# Fitting an antibody to an arginine-rich face of YjbR

This site on the YjbR protein from Curtobacterium mixes charged and greasy surface. Arginines, which are costly to strip of water, lie among aliphatic and aromatic side chains on strands and loops. The binder, an antibody Fv, has to accommodate both kinds of chemistry. All structures and binding effects here are computed, and none is measured.

Target sequence: MPREITILGPTLVGDAEFRPAAAAVDPGIGLRLVRGGLVGRFTDADGRFVATVQHPRRVRSVTEVRRLLPDLTELPPEAEGGGWWWTDVLVPLHDDAGSVGTALAEAIADHAHAALSTQDGGPR

Starting Fv: VH: QVQLQQSGPRLVRPSQTLSLTCAISGDSISNNRYIWSWIRQSPSRGLEWLGRTYYHKSFKNDYAVSVKSRITVNPDTSRNQFTLQLNSVTPEDTALYYCAREYITAAGDVLDYWGQGTLVTVSS VL: QSALTQPASVSGSPGQSITISCTGTSSDVVNIEEVSWYQQHPDKAPKVLLYDVSERPSGVSSRFSGSKSGNTASLTISGLQAEDQADYHCSSSNDDDEIVFGGGTKLTVL

Predicted starting complex, target first:
Amino acid sequence: MPREITILGPTLVGDAEFRPAAAAVDPGIGLRLVRGGLVGRFTDADGRFVATVQHPRRVRSVTEVRRLLPDLTELPPEAEGGGWWWTDVLVPLHDDAGSVGTALAEAIADHAHAALSTQDGGPR
Amino acid sequence: QVQLQQSGPRLVRPSQTLSLTCAISGDSISNNRYIWSWIRQSPSRGLEWLGRTYYHKSFKNDYAVSVKSRITVNPDTSRNQFTLQLNSVTPEDTALYYCAREYITAAGDVLDYWGQGTLVTVSS
Amino acid sequence: QSALTQPASVSGSPGQSITISCTGTSSDVVNIEEVSWYQQHPDKAPKVLLYDVSERPSGVSSRFSGSKSGNTASLTISGLQAEDQADYHCSSSNDDDEIVFGGGTKLTVL
Repeated sequence: MPREITILGPTLVGDAEFRPAAAAVDPGIGLRLVRGGLVGRFTDADGRFVATVQHPRRVRSVTEVRRLLPDLTELPPEAEGGGWWWTDVLVPLHDDAGSVGTALAEAIADHAHAALSTQDGGPR
Repeated sequence: QVQLQQSGPRLVRPSQTLSLTCAISGDSISNNRYIWSWIRQSPSRGLEWLGRTYYHKSFKNDYAVSVKSRITVNPDTSRNQFTLQLNSVTPEDTALYYCAREYITAAGDVLDYWGQGTLVTVSS
Repeated sequence: QSALTQPASVSGSPGQSITISCTGTSSDVVNIEEVSWYQQHPDKAPKVLLYDVSERPSGVSSRFSGSKSGNTASLTISGLQAEDQADYHCSSSNDDDEIVFGGGTKLTVL
């Protein structure tokens, strides 16, 4: 099962977070948007997939966030208008591509002032 | 549990339009975490992906190059279904047609739920 | 020519292991890292066995395993059983983000 990482925070994650995060991890990381921008696929300089990011969604229920992300002992700041932006990141479980993907998710969360929660997942 | 139920005519004359419907239960066609595709299967060409529809800010479509000039996939949110229209059919379009759900994975995607199939014959 | 090549048929006896290959004809056209495998019994829709080369969905037996080497993905079925007799399809995406299927492999259990 691929590693699922949730980025929860006040910022709609986008190009303003992706570019500096990728540069901090490895400037050779590229991003290709597919499905009309619903999905972003990050690749290393050799074209290998290192992370897949789904377009953020808005979550307003504190109870739901607490239930779904129990590992977050403190919640990050809320977005304007209340609630949080929830961004799902999928990374490979093994080899150095998974390590790059995890570092990328951490860098994105840092630039977005977001908290990060890690879970396993796959097709449902 | 997601289920895909297909319907539509099984015999179509050459030069006419092939039209099939896929009704979705257990999920919403506008759920932006999933993508809805049409595939066909024939003895001579095997499995062929034809196109997809998905929601990202609005409904969008991608079509296989081989059929792009003749295909339309139409979502219908009120009936929670999507249709395939293939114009100007020939006997080469005779095939078993499937609808399926695409699930986005860490490296790619997978077709995790399939309709029951509809054998469409194009003949005079 | 399909961008993914599979053998037309393979056979094995109950209890044996068999391997079905799926080879990309060009790495610029097909990404072998994305390969999925489907099982299709006669008169049934395909059912996913593996995705992302080696990942098993919930409910799929650990007798099914996947691997890759170079431009070839492989499905291995260990402990062959009669119900494994079916068609097996690999798929991936091409550079135009289209799903591409291999030609399919008919497995006969002797």

Binder residues are marked HC (heavy chain) or LC (light chain), and unmarked residues belong to the target. Numbering runs sequentially along each chain, without an antibody scheme. Each mutant is built on the baseline, the best design so far, and compared with it.

## The heavy-chain loops and CDR-L1

The first mutant combines HC Y55R, HC Y103H and HC I104N. HC Y55 grazes L38. In CDR-H3, HC Y103 rests on G122 and P123 and hydrogen-bonds to the G122 backbone, while HC I104 lies against V39. In this variant, the predicted interaction with the target is greatly weakened. No reliable pose emerges. Losing nonpolar contact may contribute, but the substitutions cannot be judged separately. The starting design remains the baseline.

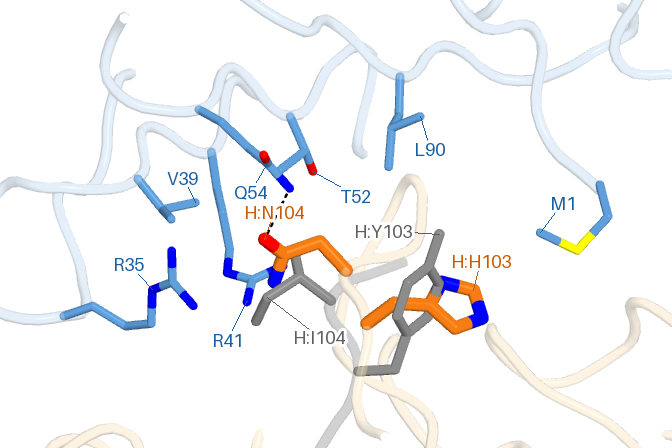
HC I104N and HC Y103H near R35, V39 and R41, with old side chains gray, new ones orange and target residues blue. The close-ups each come from a single predicted structure, whose polar contacts are dashed; the text goes by what most predictions agree on, which may be fewer bonds.

Next come HC Y54F, at a ring lying against R35, and LC N31D, at an amide touching F49. Where these substitutions are made, predicted affinity is roughly preserved. The phenylalanine still meets R35, suggesting that this contact needs no hydroxyl, while the aspartate finds no lasting partner. Neither is carried forward.

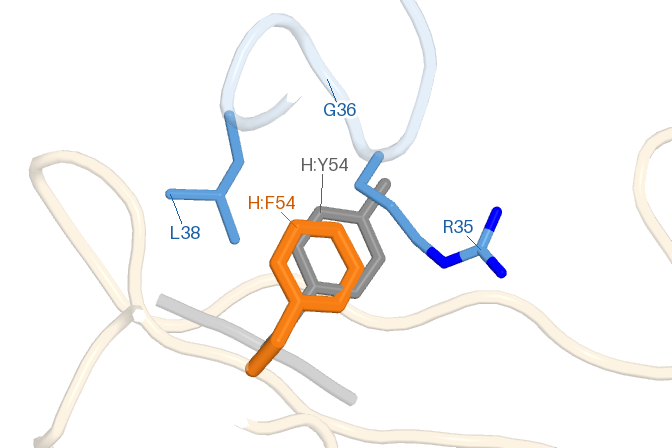
HC Y54F beside target R35, G36 and L38.

HC Y34F alters a residue that brushes R124, and LC N31R again replaces the amide on F49. Following these substitutions, the modelled complex is about equally stable. HC F34 still brushes R124, and LC R31 sits near the like charge of R32. LC E34 leaves F49, while the backbones of HC A106 and HC A107 gain hydrogen bonds to R41. Gains and losses may cancel, and the baseline stands.

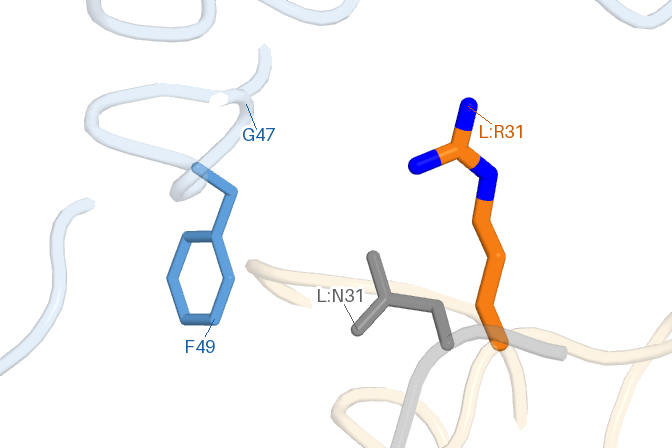
LC N31R with target G47 and F49.

## CDR-H2 and the target's chain ends

HC R52K shortens a cation that lies against R35 despite their shared charge. It comes with LC E55Y, replacing a glutamate hydrogen-bonded to the M1 backbone. If we introduce both, we expect looser binding. The pose is too uncertain to show why, and both are dropped.

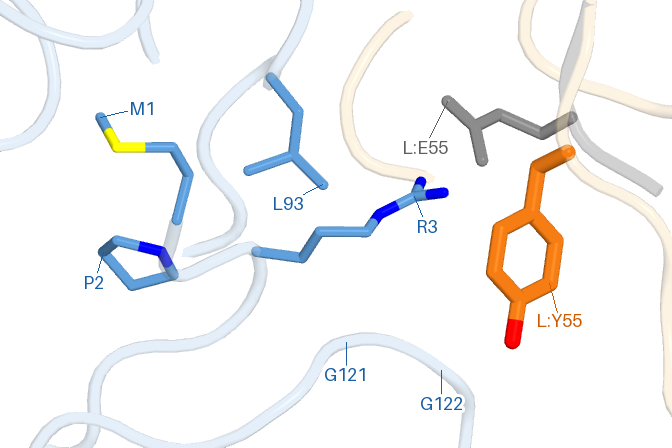
LC E55Y near target M1, P2 and R3.

HC R52K, at the same R35 contact, is now paired with LC Y51R, at a framework tyrosine touching P2 and P123. Carrying these, the binder is predicted to attach far less firmly, so the baseline is unchanged. There is no dependable pose. Lysine may lack the flat face that lets arginines stack, and the prolines may prefer an aromatic neighbour, but neither substitution is tested alone.

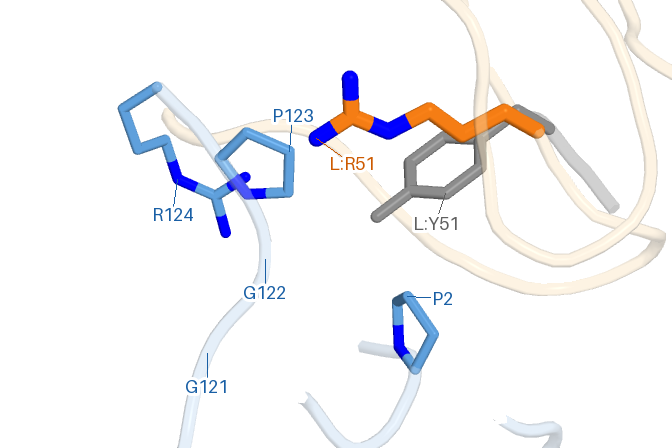
LC Y51R among target P2, P123 and R124.

## CDR-H3 and its neighbours

This mutant combines HC I35P, HC A107Q and LC D95N. HC I35 contacts R35, HC A107 contacts F49, and LC D95 has no regular partner. If these substitutions are made, binding is predicted to be better. HC Q107 keeps the F49 contact, HC P35 only skims R35, and LC N95 just reaches R32. Elsewhere, HC V110 settles on P123, and HC Y113 and LC P57 on R124. Broader contact with the target's tail may explain the gain, though no single substitution can claim it. This becomes the baseline.

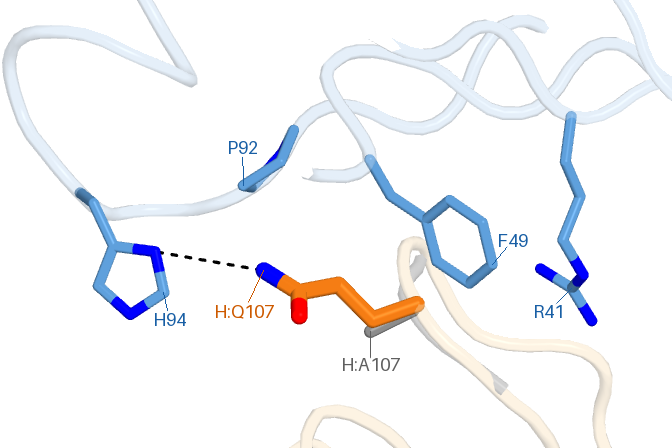
HC A107Q with target R41, F49, P92 and H94.

HC Y54H changes the ring on R35. HC Y103M accompanies it, removing a tyrosine that now hydrogen-bonds to E4 as well as holding G122 and P123. In this variant, the computed interaction is weakened, and the baseline stays. No clear pose results. Histidine offers arginine a smaller face and methionine lacks the hydroxyl, so either could matter.

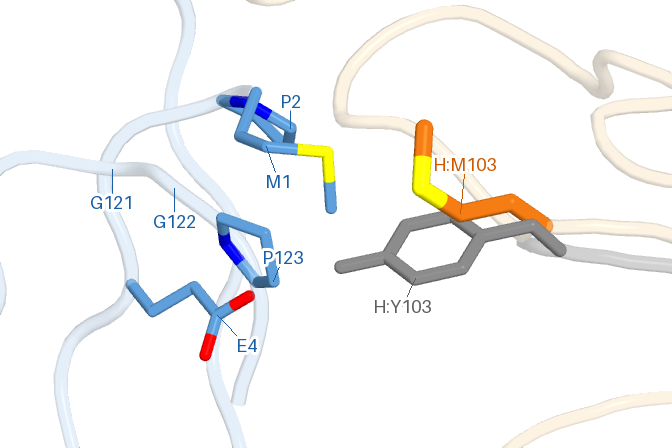
HC Y103M near target E4, G122 and P123.

HC I104M and HC Y113R replace the side chains resting on V39 and R124, respectively. Where both are made, predicted affinity slips, and neither is kept. The new contacts cannot be placed with confidence. Flexible methionine may fit V39 less well than branched isoleucine, and the new arginine may repel R124.

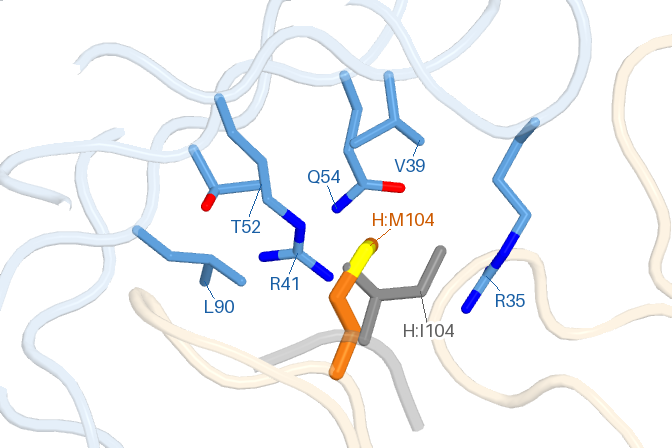
HC I104M among target R35, V39, R41 and L90.

HC Y54F returns at the ring on R35, alongside HC E102K, which reverses a charge salt-bridged to that same arginine. Following these substitutions, the modelled complex is far less stable, and the baseline holds. No trustworthy pose is found. Since HC Y54F is tolerated in an earlier pairing, the likelier cause is the exchange of a salt bridge for repulsion.

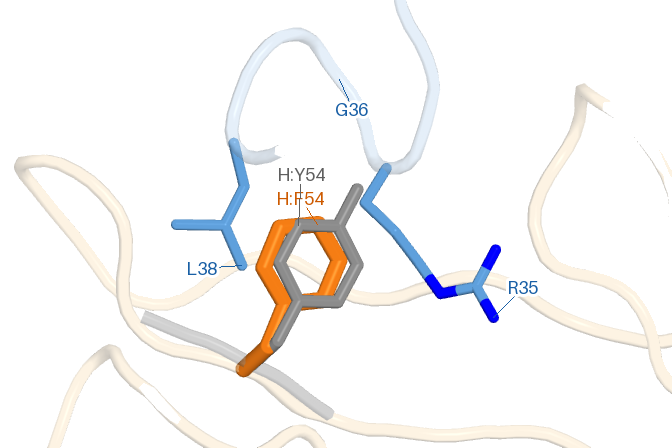
HC Y54F, laid onto the baseline's pose, with target R35, G36 and L38.

HC Y103W enlarges the ring that meets E4, G122 and P123, while HC Y113A removes the ring on R124. If we introduce the pair, the prediction is looser binding. Neither new residue keeps a stable contact, and HC V110 leaves P123. HC A106 trades V91 and P92 for P2, while HC R33 gains a hydrogen bond to Q54 but approaches positively charged R57. A poorer hold on the tail is a plausible cause, and the mutant is set aside.

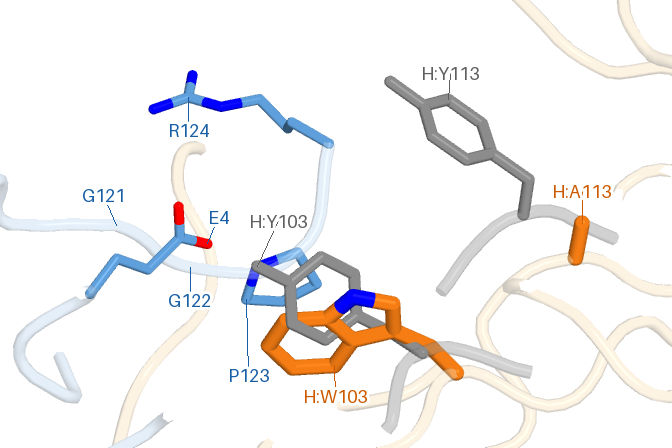
HC Y103W and HC Y113A with target E4, G122, P123 and R124.

## Around F49 and R35

HC N31D adds an acid at a position with no persistent contact, and LC E34S removes one lying against F49. Carrying both, the binder is expected to attach more firmly. Neither new side chain engages the target steadily. HC H56 gains contact with G36 and LC E55 with P2, although HC Q107 leaves F49 and HC R33 nears R57. Removing a carboxylate from a nonpolar ring may help, but the contacts do not clearly explain the result. Both substitutions enter the baseline.

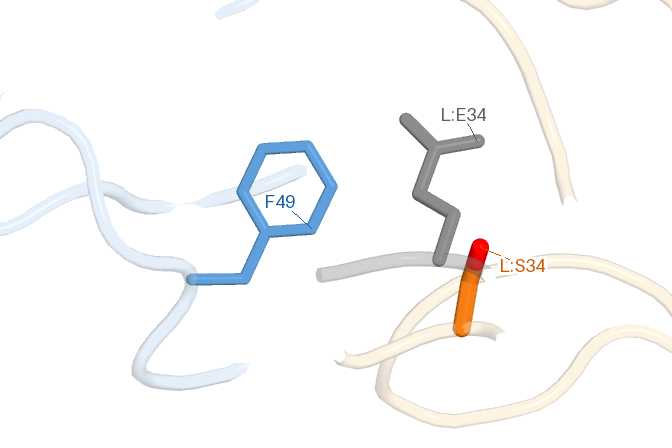
LC E34S beside target F49.

HC H56S and HC Y103T exchange rings for small hydroxyl side chains. HC H56 covers G36, G37, L38 and H55 and hydrogen-bonds to the G36 backbone, while HC Y103 still engages E4, G122 and P123. If both are made, predicted binding is much poorer. The complex has no well-defined pose. Short side chains probably cannot cover the same surface, and neither is retained.

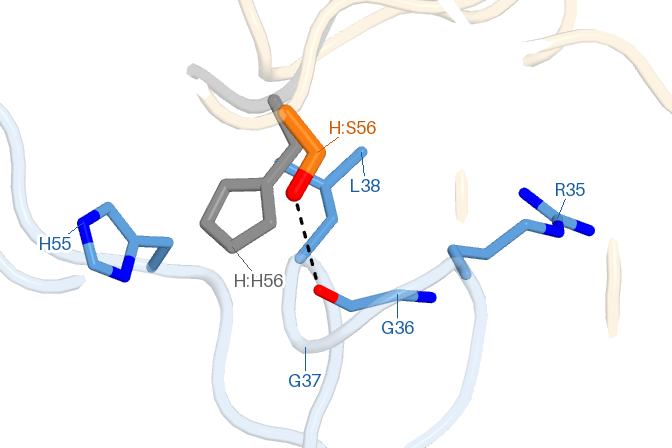
HC H56S with target G36, G37, L38 and H55.

HC P35E replaces the proline that skims R35, and LC P57A replaces one now resting on P123. In this variant, the predicted interaction is strengthened. HC E35 lies against R35 and forms a salt bridge with it, while LC A57 has no lasting contact. HC I104 also reaches R35, HC Y54 hydrogen-bonds to that arginine's backbone, and the HC T105 backbone bonds to T52. HC N32 leaves L38, HC H56 loses its bond to G36, and HC R33 moves away from R57. Better charge pairing around R35 is a reasonable explanation, though the glutamate is not tested alone. The pair joins the baseline.

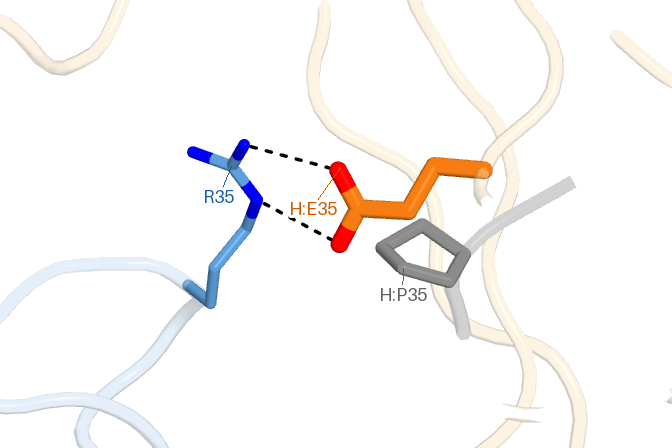
HC P35E beside target R35.

HC Q107E and LC N95D turn amides into acids. HC Q107 now touches F49 and P92 and hydrogen-bonds to the F49 backbone, while LC N95 lies against R32 and hydrogen-bonds to it. Where both are made, computed affinity slips. LC D95 gains a salt bridge to R32, and HC E107 keeps its packing but loses the backbone bond, perhaps because a carboxylate cannot donate one. HC A106 gains a backbone bond to R41 but leaves V91, HC I104 leaves V39, and HC T105 loses its bond to T52. These losses appear to outweigh the new salt bridge, and the baseline stays.

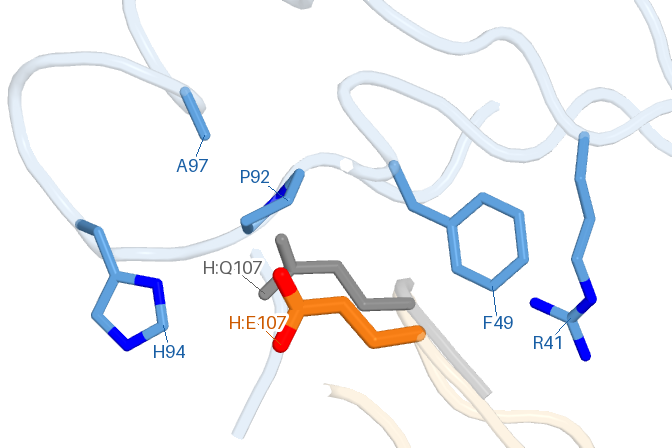
HC Q107E with target R41, F49, P92 and H94.

## The whole interface

The best design carries HC N31D, HC I35E, HC A107Q, LC E34S, LC P57A and LC D95N. It is predicted to bind far better than the start, with moderate confidence in the modelled interface.

Final Fv: VH: QVQLQQSGPRLVRPSQTLSLTCAISGDSISDNRYEWSWIRQSPSRGLEWLGRTYYHKSFKNDYAVSVKSRITVNPDTSRNQFTLQLNSVTPEDTALYYCAREYITAQGDVLDYWGQGTLVTVSS VL: QSALTQPASVSGSPGQSITISCTGTSSDVVNIESVSWYQQHPDKAPKVLLYDVSERASGVSSRFSGSKSGNTASLTISGLQAEDQADYHCSSSNNDDEIVFGGGTKLTVL

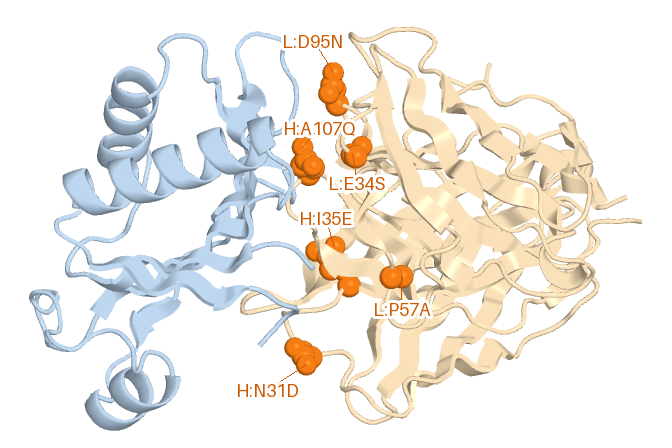
The final complex, with the target pale blue, the binder pale orange and side chains that differ from the start as orange spheres.

The predictions favor surrounding R35 with acids at HC E35, HC E102, HC D109 and LC D97, and with flat side chains at HC R52 and HC Y54. They favor branched, nonpolar HC I104 on V39 and the HC H56 ring on L38 and H55. The CDR-H3 backbone bonds to R41 and T52, with small HC A106 against L90, V91 and P92. Neutral amides at HC Q107 and LC N95, facing F49 and R32, fare better as a pair than acids do, so negative charge does not help everywhere.

The predictions disfavor mutants that put a cation at HC 102, HC 113 or LC 51, shrink HC H56, or replace HC R52 or HC I104. Every mutant replacing HC Y103 also fares worse, although that tyrosine is not among the final model's contacts. These cautions all come from combined substitutions, so the share of each position remains an inference.